# Designing a minibinder for the ribonuclease P protein

The surface this binder covers is a stretch of β-sheet flanked by helices and loops, with a nonpolar center and a rim rich in arginine and lysine. It belongs to the ribonuclease P protein component of an unclassified Porticoccaceae bacterium.

Target sequence: MPGAAFGKNRRLLKSSDYTEVFDNNSVRVAHPNLLILSQPNGTETSRLGLVIGKKNVPTAVARNKIKRVVRETFRLTELPVAVDLVFLARKDLGKLSSAELAALIRQSWGRLTARLNKEINRDA

Starting binder: SEELIEEIFAAALEIFSDELDRLMDERGIYDDDNDDELRAIISEPTSEMKERFRRLLKEFGLEDQ

The predicted pose of the binder on its target:
Amino acid sequence: MPGAAFGKNRRLLKSSDYTEVFDNNSVRVAHPNLLILSQPNGTETSRLGLVIGKKNVPTAVARNKIKRVVRETFRLTELPVAVDLVFLARKDLGKLSSAELAALIRQSWGRLTARLNKEINRDA
Amino acid sequence: SEELIEEIFAAALEIFSDELDRLMDERGIYDDDNDDELRAIISEPTSEMKERFRRLLKEFGLEDQ
Repeated sequence: MPGAAFGKNRRLLKSSDYTEVFDNNSVRVAHPNLLILSQPNGTETSRLGLVIGKKNVPTAVARNKIKRVVRETFRLTELPVAVDLVFLARKDLGKLSSAELAALIRQSWGRLTARLNKEINRDA
Repeated sequence: SEELIEEIFAAALEIFSDELDRLMDERGIYDDDNDDELRAIISEPTSEMKERFRRLLKEFGLEDQ
């Protein structure tokens, strides 16, 4: 049987999960429209938390589209180490076309991967 | 109620995110070429906002020890 309750093992579920990342993030990716904070979690499974605020993304349709694209691309991304992640939408992320949004988010996962690899190699 | 608690939690996260975005804009940090400064912003100016966030979560019983 799976070890995680109801398949929630891929999500940050508790407030302390978020605050640990805010306090201890070691690898970051930033763009004018998004911010990703991450911290290795010492497990085999990466987890994702989303902060997509109404101020930065005013319409519910845009917020839901961003959530879907981030979650879909996250599931397809193989990171070199398991991390707890917080994805933060910045101003104007919701104004990107679907193609632009998907491209930016995929690029951001690629940058995260590269930075995680660099951090791992620094400690070797 | 559970719905109210979730709304308070979401509101606290939005407040933190809005302040961080404001600080990044104020300091001209638009991408990750400025990683040292980004780390400093997250660590120093947001330490007060992180403490407010933690206090809010604690007051509403949302923290997990």

The binder consists of two helices joined by a loop. Each variant makes one swap in the working design, the best binder so far, and is compared with it. All structures and outcomes here are computed, so they are plausible predictions that no experiment has checked.

## The loop and the adjoining end of helix 1

Q: What does Y30->E do in the binder's loop?

A: Predicted affinity falls. Y30 only grazes target A30, H31, P32 and R90, yet with glutamate the binder has no reliable modelled position. Such light contacts do not explain the loss.

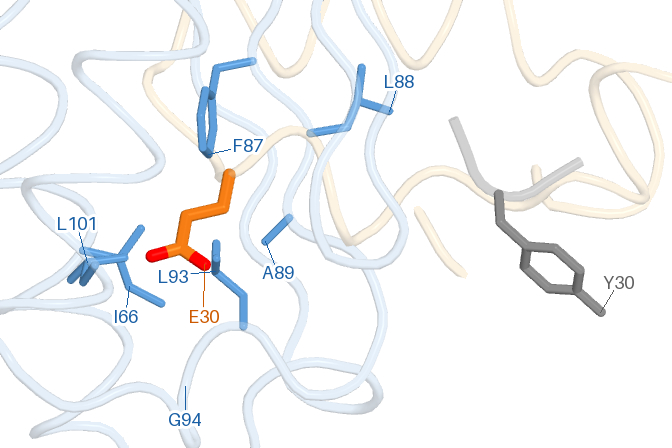
Y30->E laid onto the earlier pose, with the old side chain gray, the new one orange and target residues, including F87, L88 and A89, blue. Here and below, any dashes link polar atoms that lie close in one sampled model; only those that persist from model to model count as bonds in the text.

Q: How does the neighboring loop swap D31->W fare?

A: It lowers predicted affinity. D31 brushes target A30 and H31, and the tryptophan variant cannot be placed with confidence. The large ring may be hard to accommodate in this loop.

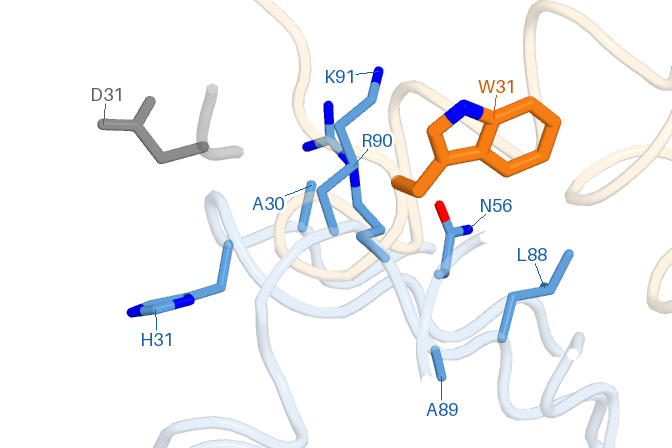
D31->W overlaid on the earlier pose, near target A30, H31 and R90.

Q: What follows from M24->D in helix 1?

A: Predicted affinity drops. M24 rests against target R90, and with aspartate the binding arrangement becomes uncertain. An acid might seem a natural partner for arginine, but this short one probably cannot replace methionine's packing.

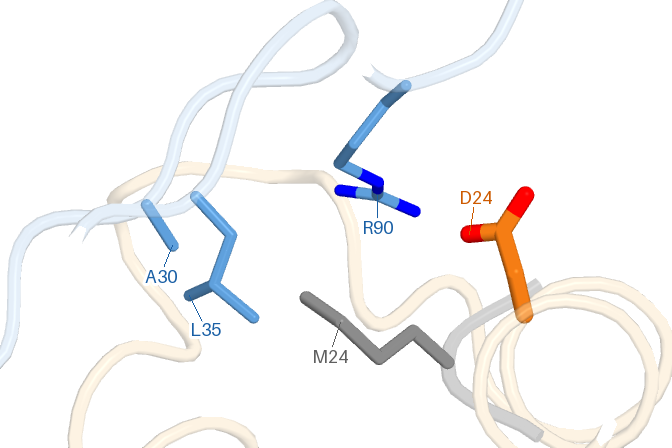
M24->D on the earlier pose, with target A30, L35 and R90.

Q: And M24->Q at the same position?

A: Here too predicted affinity falls, and no dependable complex emerges. Glutamine is neutral and about as long as methionine, which suggests that the contact with target R90 depends on nonpolar character as well as reach.

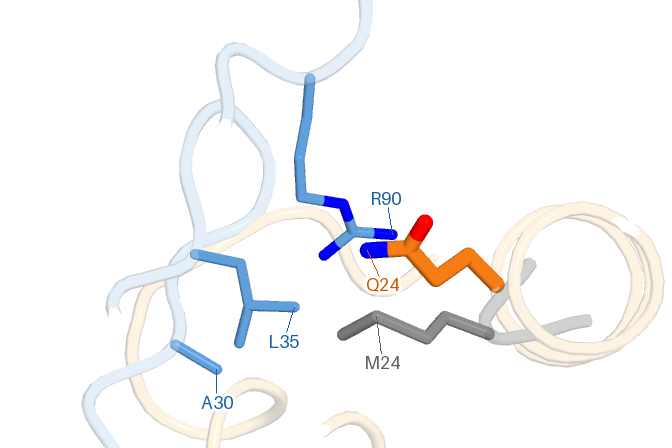
M24->Q on the earlier pose, with target A30, L35 and R90.

Q: What does D31->I do in the loop?

A: Predicted affinity holds about steady, so D31 stays. Isoleucine only skims target A30. Elsewhere, gains such as a salt bridge from binder E6 to target R71 accompany losses such as binder F9's packing on target S15. Position 31 apparently needs no charge, although it does not accept tryptophan.

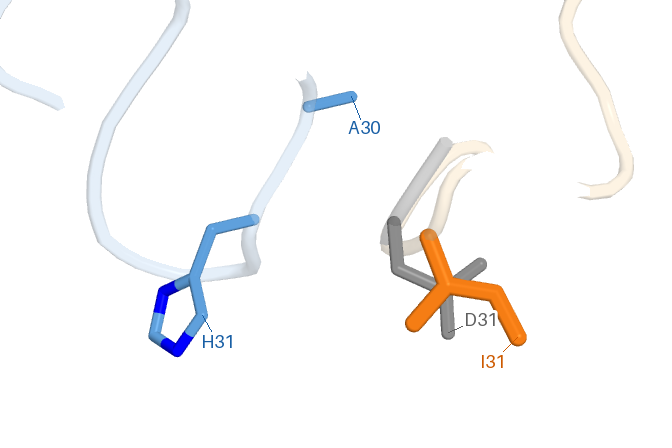
D31->I beside target A30 and H31.

## The helix faces

Q: How does E14->V in helix 1 affect the design?

A: Predicted affinity declines. E14 lies against target G53, and the valine variant finds no convincing placement. A short, β-branched side chain may reach this target loop poorly, and it is also less favorable in a helix.

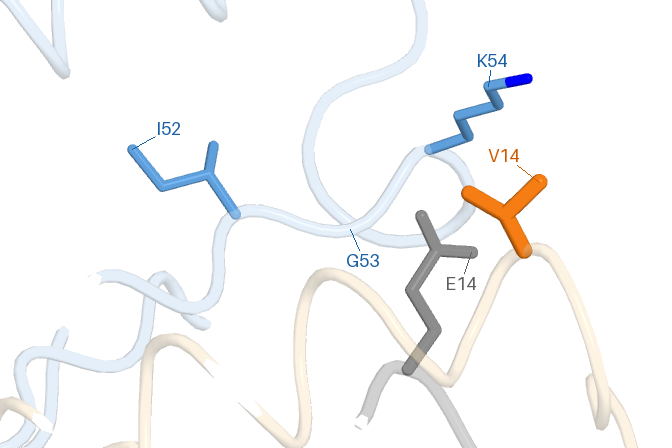
E14->V superimposed on the earlier pose, by target I52, G53 and K54.

Q: What happens with I42->E in helix 2?

A: The swap reduces predicted affinity. I42 nestles against target R28 and L37, whereas glutamate leaves the pose unresolved. Putting a charge against leucine probably costs more than pairing with the arginine could repay.

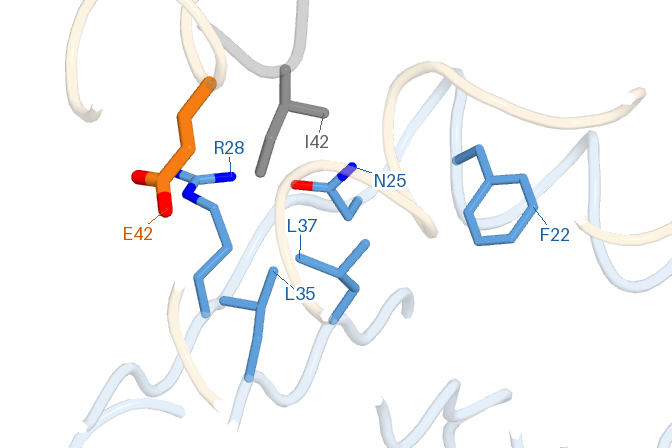
I42->E on the earlier pose, among target F22, R28, L35 and L37.

Q: What about the opposite charge, I42->R?

A: Predicted affinity falls, again without a trustworthy pose. Repulsion from target R28 could contribute, but since both charges do poorly, the simpler inference is that the patch around target L37 prefers a nonpolar partner.

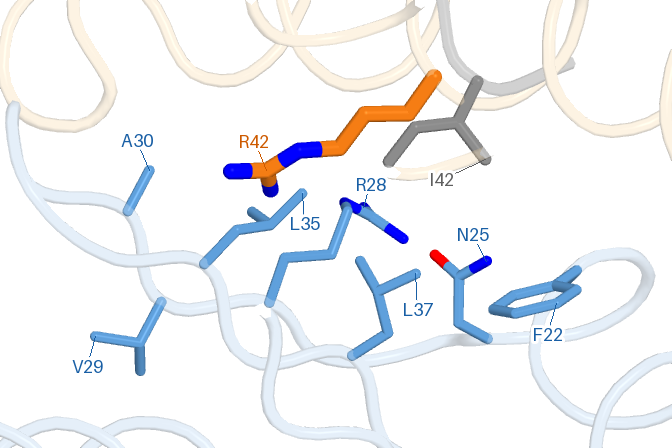
I42->R on the earlier pose, among target R28, A30, L35 and L37.

## The loop beside target P32 and R90

Q: What is the effect of Y30->R in the loop?

A: Predicted affinity rises sharply, and this variant becomes the working design. Where tyrosine made glancing contacts, R30 packs against target P32 and uses its own backbone to hydrogen-bond with target R90. Binder S17 also gains a hydrogen bond to target N56, and binder K50 meets target T19. The loop seems to seat better, even with a positive charge added near a basic rim.

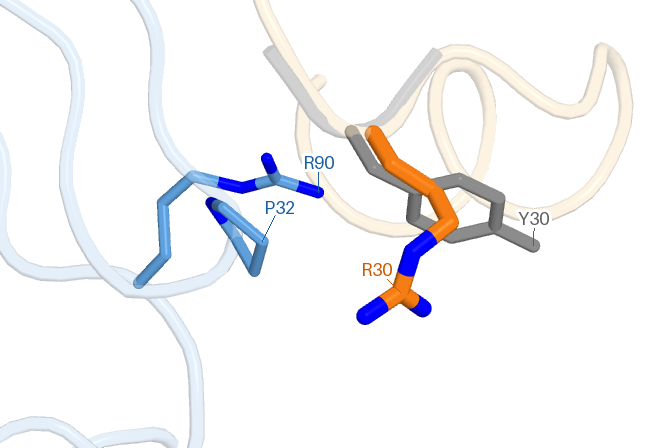
Y30->R with target P32 and R90.

Q: How does R30->T compare at that position?

A: Predicted affinity is essentially unchanged, and R30 is kept. Threonine gives up the packing on target P32 but retains the backbone bond to target R90. That shared bond, which tyrosine lacked, probably matters more than arginine's charge or length.

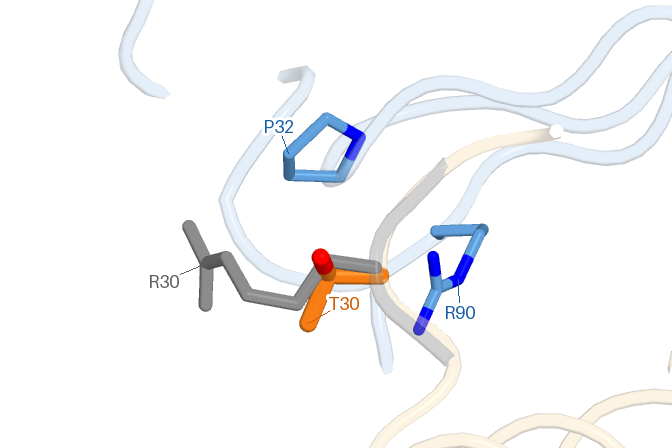
R30->T with target P32 and R90.

## The middle of helix 1

Q: What does L13->E do?

A: Predicted affinity falls steeply. L13 sits in a hydrophobic cluster formed by target Y18, F22 and V51, and with glutamate the binder has no credible placement. Burying a carboxylate there would likely strip away its water without supplying a countercharge.

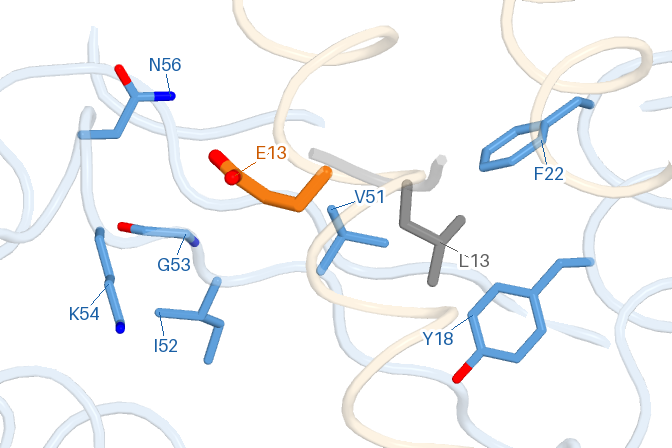
L13->E amid target Y18, F22 and V51.

Q: One residue along, how does E14->L fare?

A: There is a large fall in predicted affinity. In the working design, E14 packs against target G53 and hydrogen-bonds to the backbone of target K54. Leucine hardly reaches target V51 and G53, and the bonds from binder S17 to target N56 and binder R30 to target R90 disappear. Together with the valine result, this suggests a need for a polar tip.

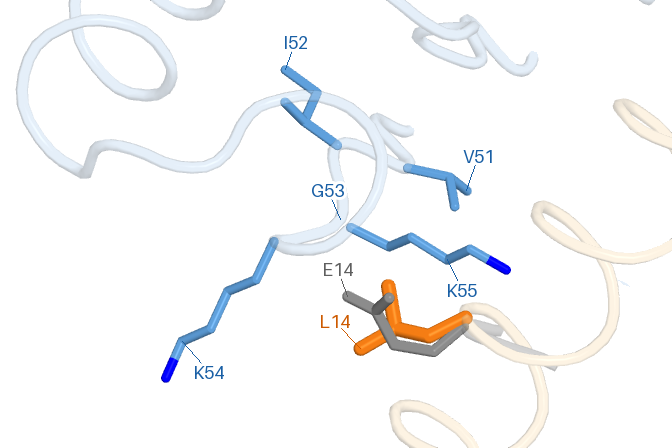
E14->L near target V51, G53 and K54.

Q: What comes of D21->Y, farther along the helix?

A: Predicted affinity drops sharply. D21 packs against target R90 and forms a salt bridge with it. Tyrosine touches target N56, A89 and R90 and bonds to the A89 backbone, but the bridge is gone. Binder F16, S17 and M24 also lose contacts with target L88, N56 and R90, respectively, so the ring may gain its contacts at its neighbors' expense.

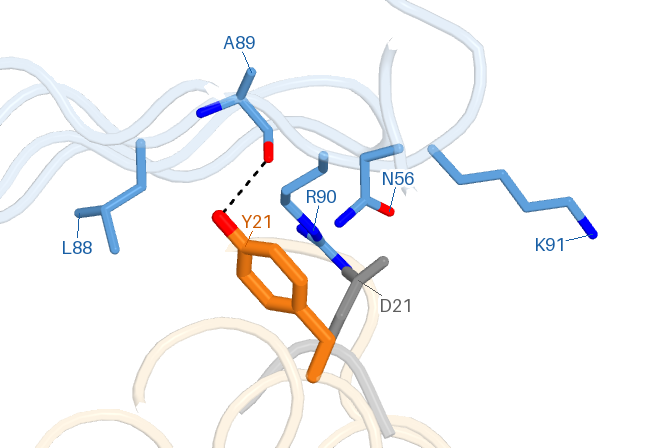
D21->Y with target N56, A89 and R90.

Q: And the smaller replacement D21->V?

A: Predicted affinity falls, though less severely. Valine keeps the packing on target R90 without the salt bridge. Binder M24 and I29 gain contacts, while binder L13 parts from target V51. Removing the carboxylate plausibly hurts both variants, with tyrosine's bulk adding a further cost.

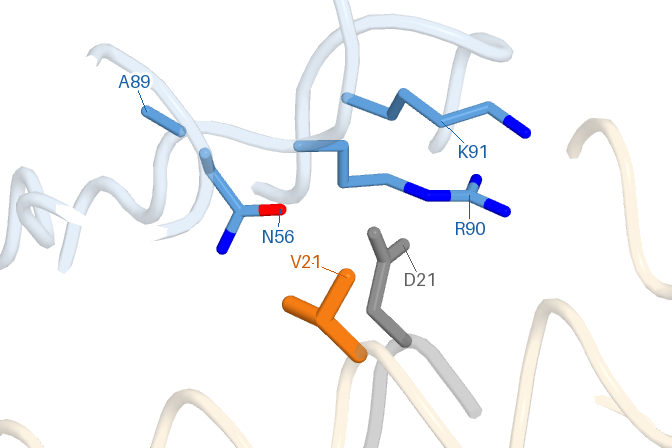
D21->V with target N56, R90 and K91.

## The basic rim

Q: What does D32->W do in the loop?

A: It lowers predicted affinity greatly. D32 forms salt bridges with target R111 and R115 and a hydrogen bond to the backbone of target A30. Tryptophan instead lies along target A30, H31 and P32, with its backbone bonded to R111. The binder shifts, gaining contacts at target K55 but losing others at Y18, L35 and K91. The aspartate appears to anchor the loop.

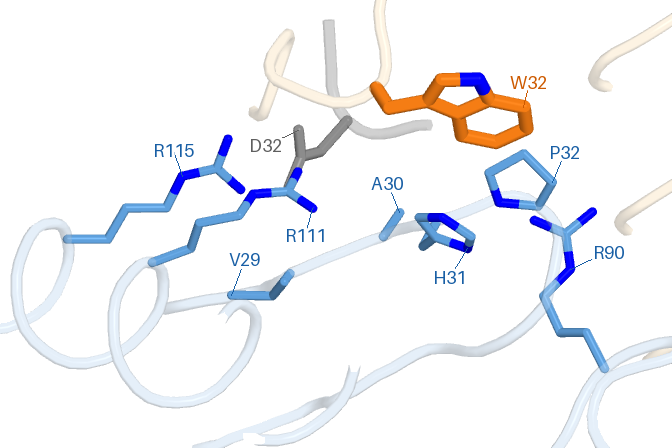
D32->W with target A30, P32, R111 and R115.

Q: How does M24->E in helix 1 turn out?

A: Predicted affinity plunges. Methionine's packing on target R90 gives way to a complex too uncertain to interpret. Aspartate, glutamine and glutamate all do poorly here, which points to a nonpolar role. Arginine has a hydrocarbon stem and a flat face to pack against, as well as a charge.

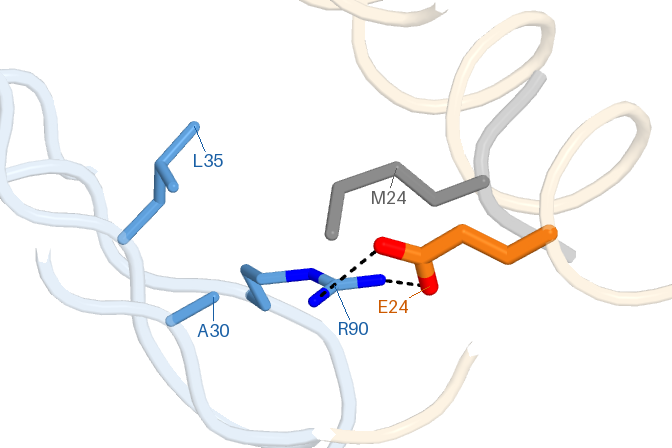
M24->E beside target A30, L35 and R90.

## The target helix around S15

Q: What does adding a hydroxyl through F9->Y do in helix 1?

A: Predicted affinity falls a long way. Like phenylalanine, tyrosine packs against target S15 and Y18, and it even adds a hydrogen bond to the S15 backbone. The contacts do not account for this result.

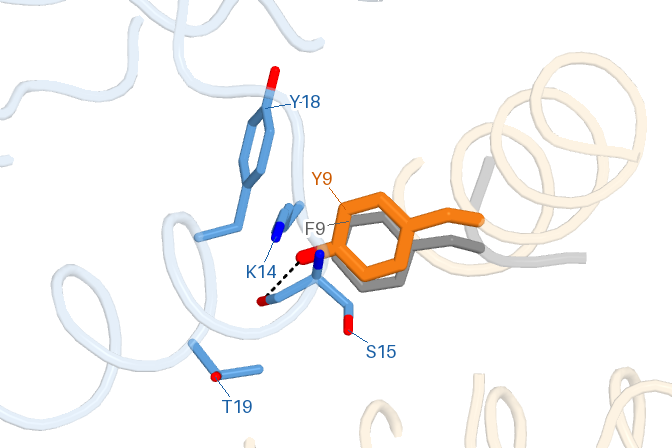
F9->Y against target S15 and Y18.

Q: What about F9->S?

A: Predicted affinity declines, though less than with tyrosine. Serine loses target Y18 and scarcely meets S15, while binder D21 stops packing on target R90. The missing ring is a likely cause, although the tyrosine result shows that a ring alone is not enough.

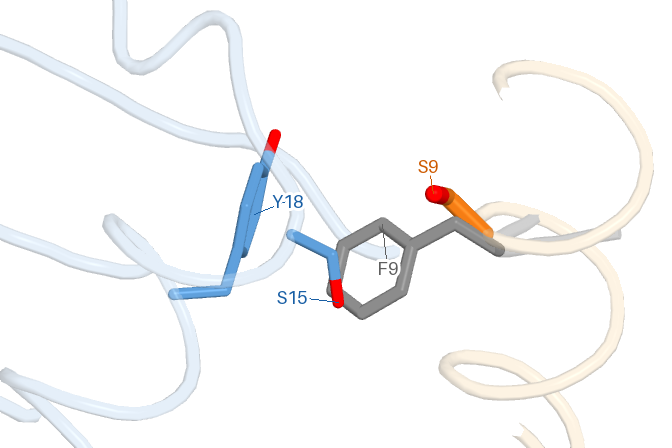
F9->S beside target S15 and Y18.

Q: What does F53->Y do in helix 2?

A: Predicted affinity rises, and the swap joins the working design. Either ring rests on target S15. Binder R39 gains a hydrogen bond to the backbone of target N25, while binder D18, L20 and D21 lose some packing. The hydroxyl has no evident partner, so the reason for the gain is unclear.

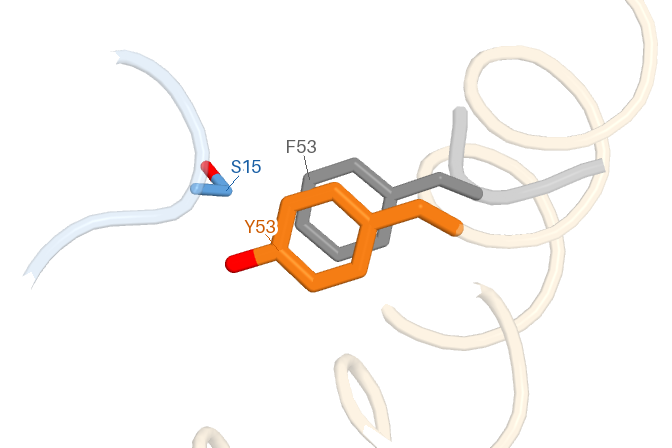
F53->Y next to target S15.

## The whole interface

The best design overall carries Y30->R + F53->Y, and its predicted affinity is far above that of the start.

Final binder: SEELIEEIFAAALEIFSDELDRLMDERGIRDDDNDDELRAIISEPTSEMKERYRRLLKEFGLEDQ

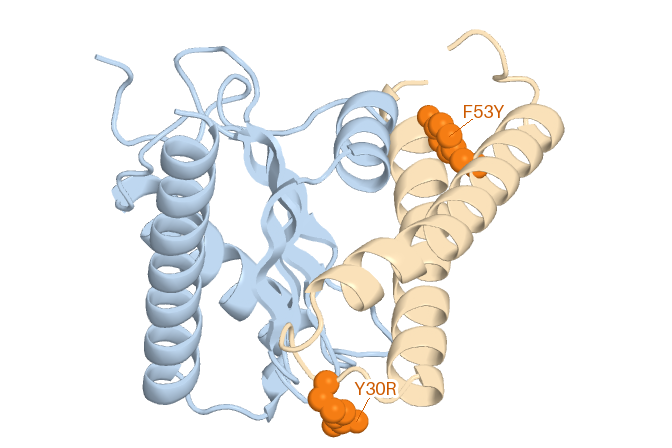
The final complex, with the target pale blue, the binder pale orange and the changed side chains R30 and Y53 as orange spheres.

The predictions favor a binder with nonpolar helix faces: L13 against target Y18, F22 and V51, I42 against target L37, and M24 along target R90. Near target S15, they prefer phenylalanine at binder position 9 but tyrosine at 53, so the same added hydroxyl has to be judged site by site.

Around that core, they favor acids at particular binder positions. D32 pairs with target R111 and R115, and E14 reaches the backbone of target K54. D21 is also preferred, although in the final model it bonds to target N56 instead of bridging to R90. Binder position 30 does best with arginine or threonine, both of which let its backbone bond to target R90, while position 31 accepts aspartate or isoleucine.

The predictions disfavor glutamate at binder positions 13 and 30, either charge at 42, polar side chains at 24, tryptophan at 31 or 32, and hydrophobic replacements for the acids at 14 and 21. Although this target is rich in positive charge, adding acids at the cost of nonpolar packing is expected to weaken binding.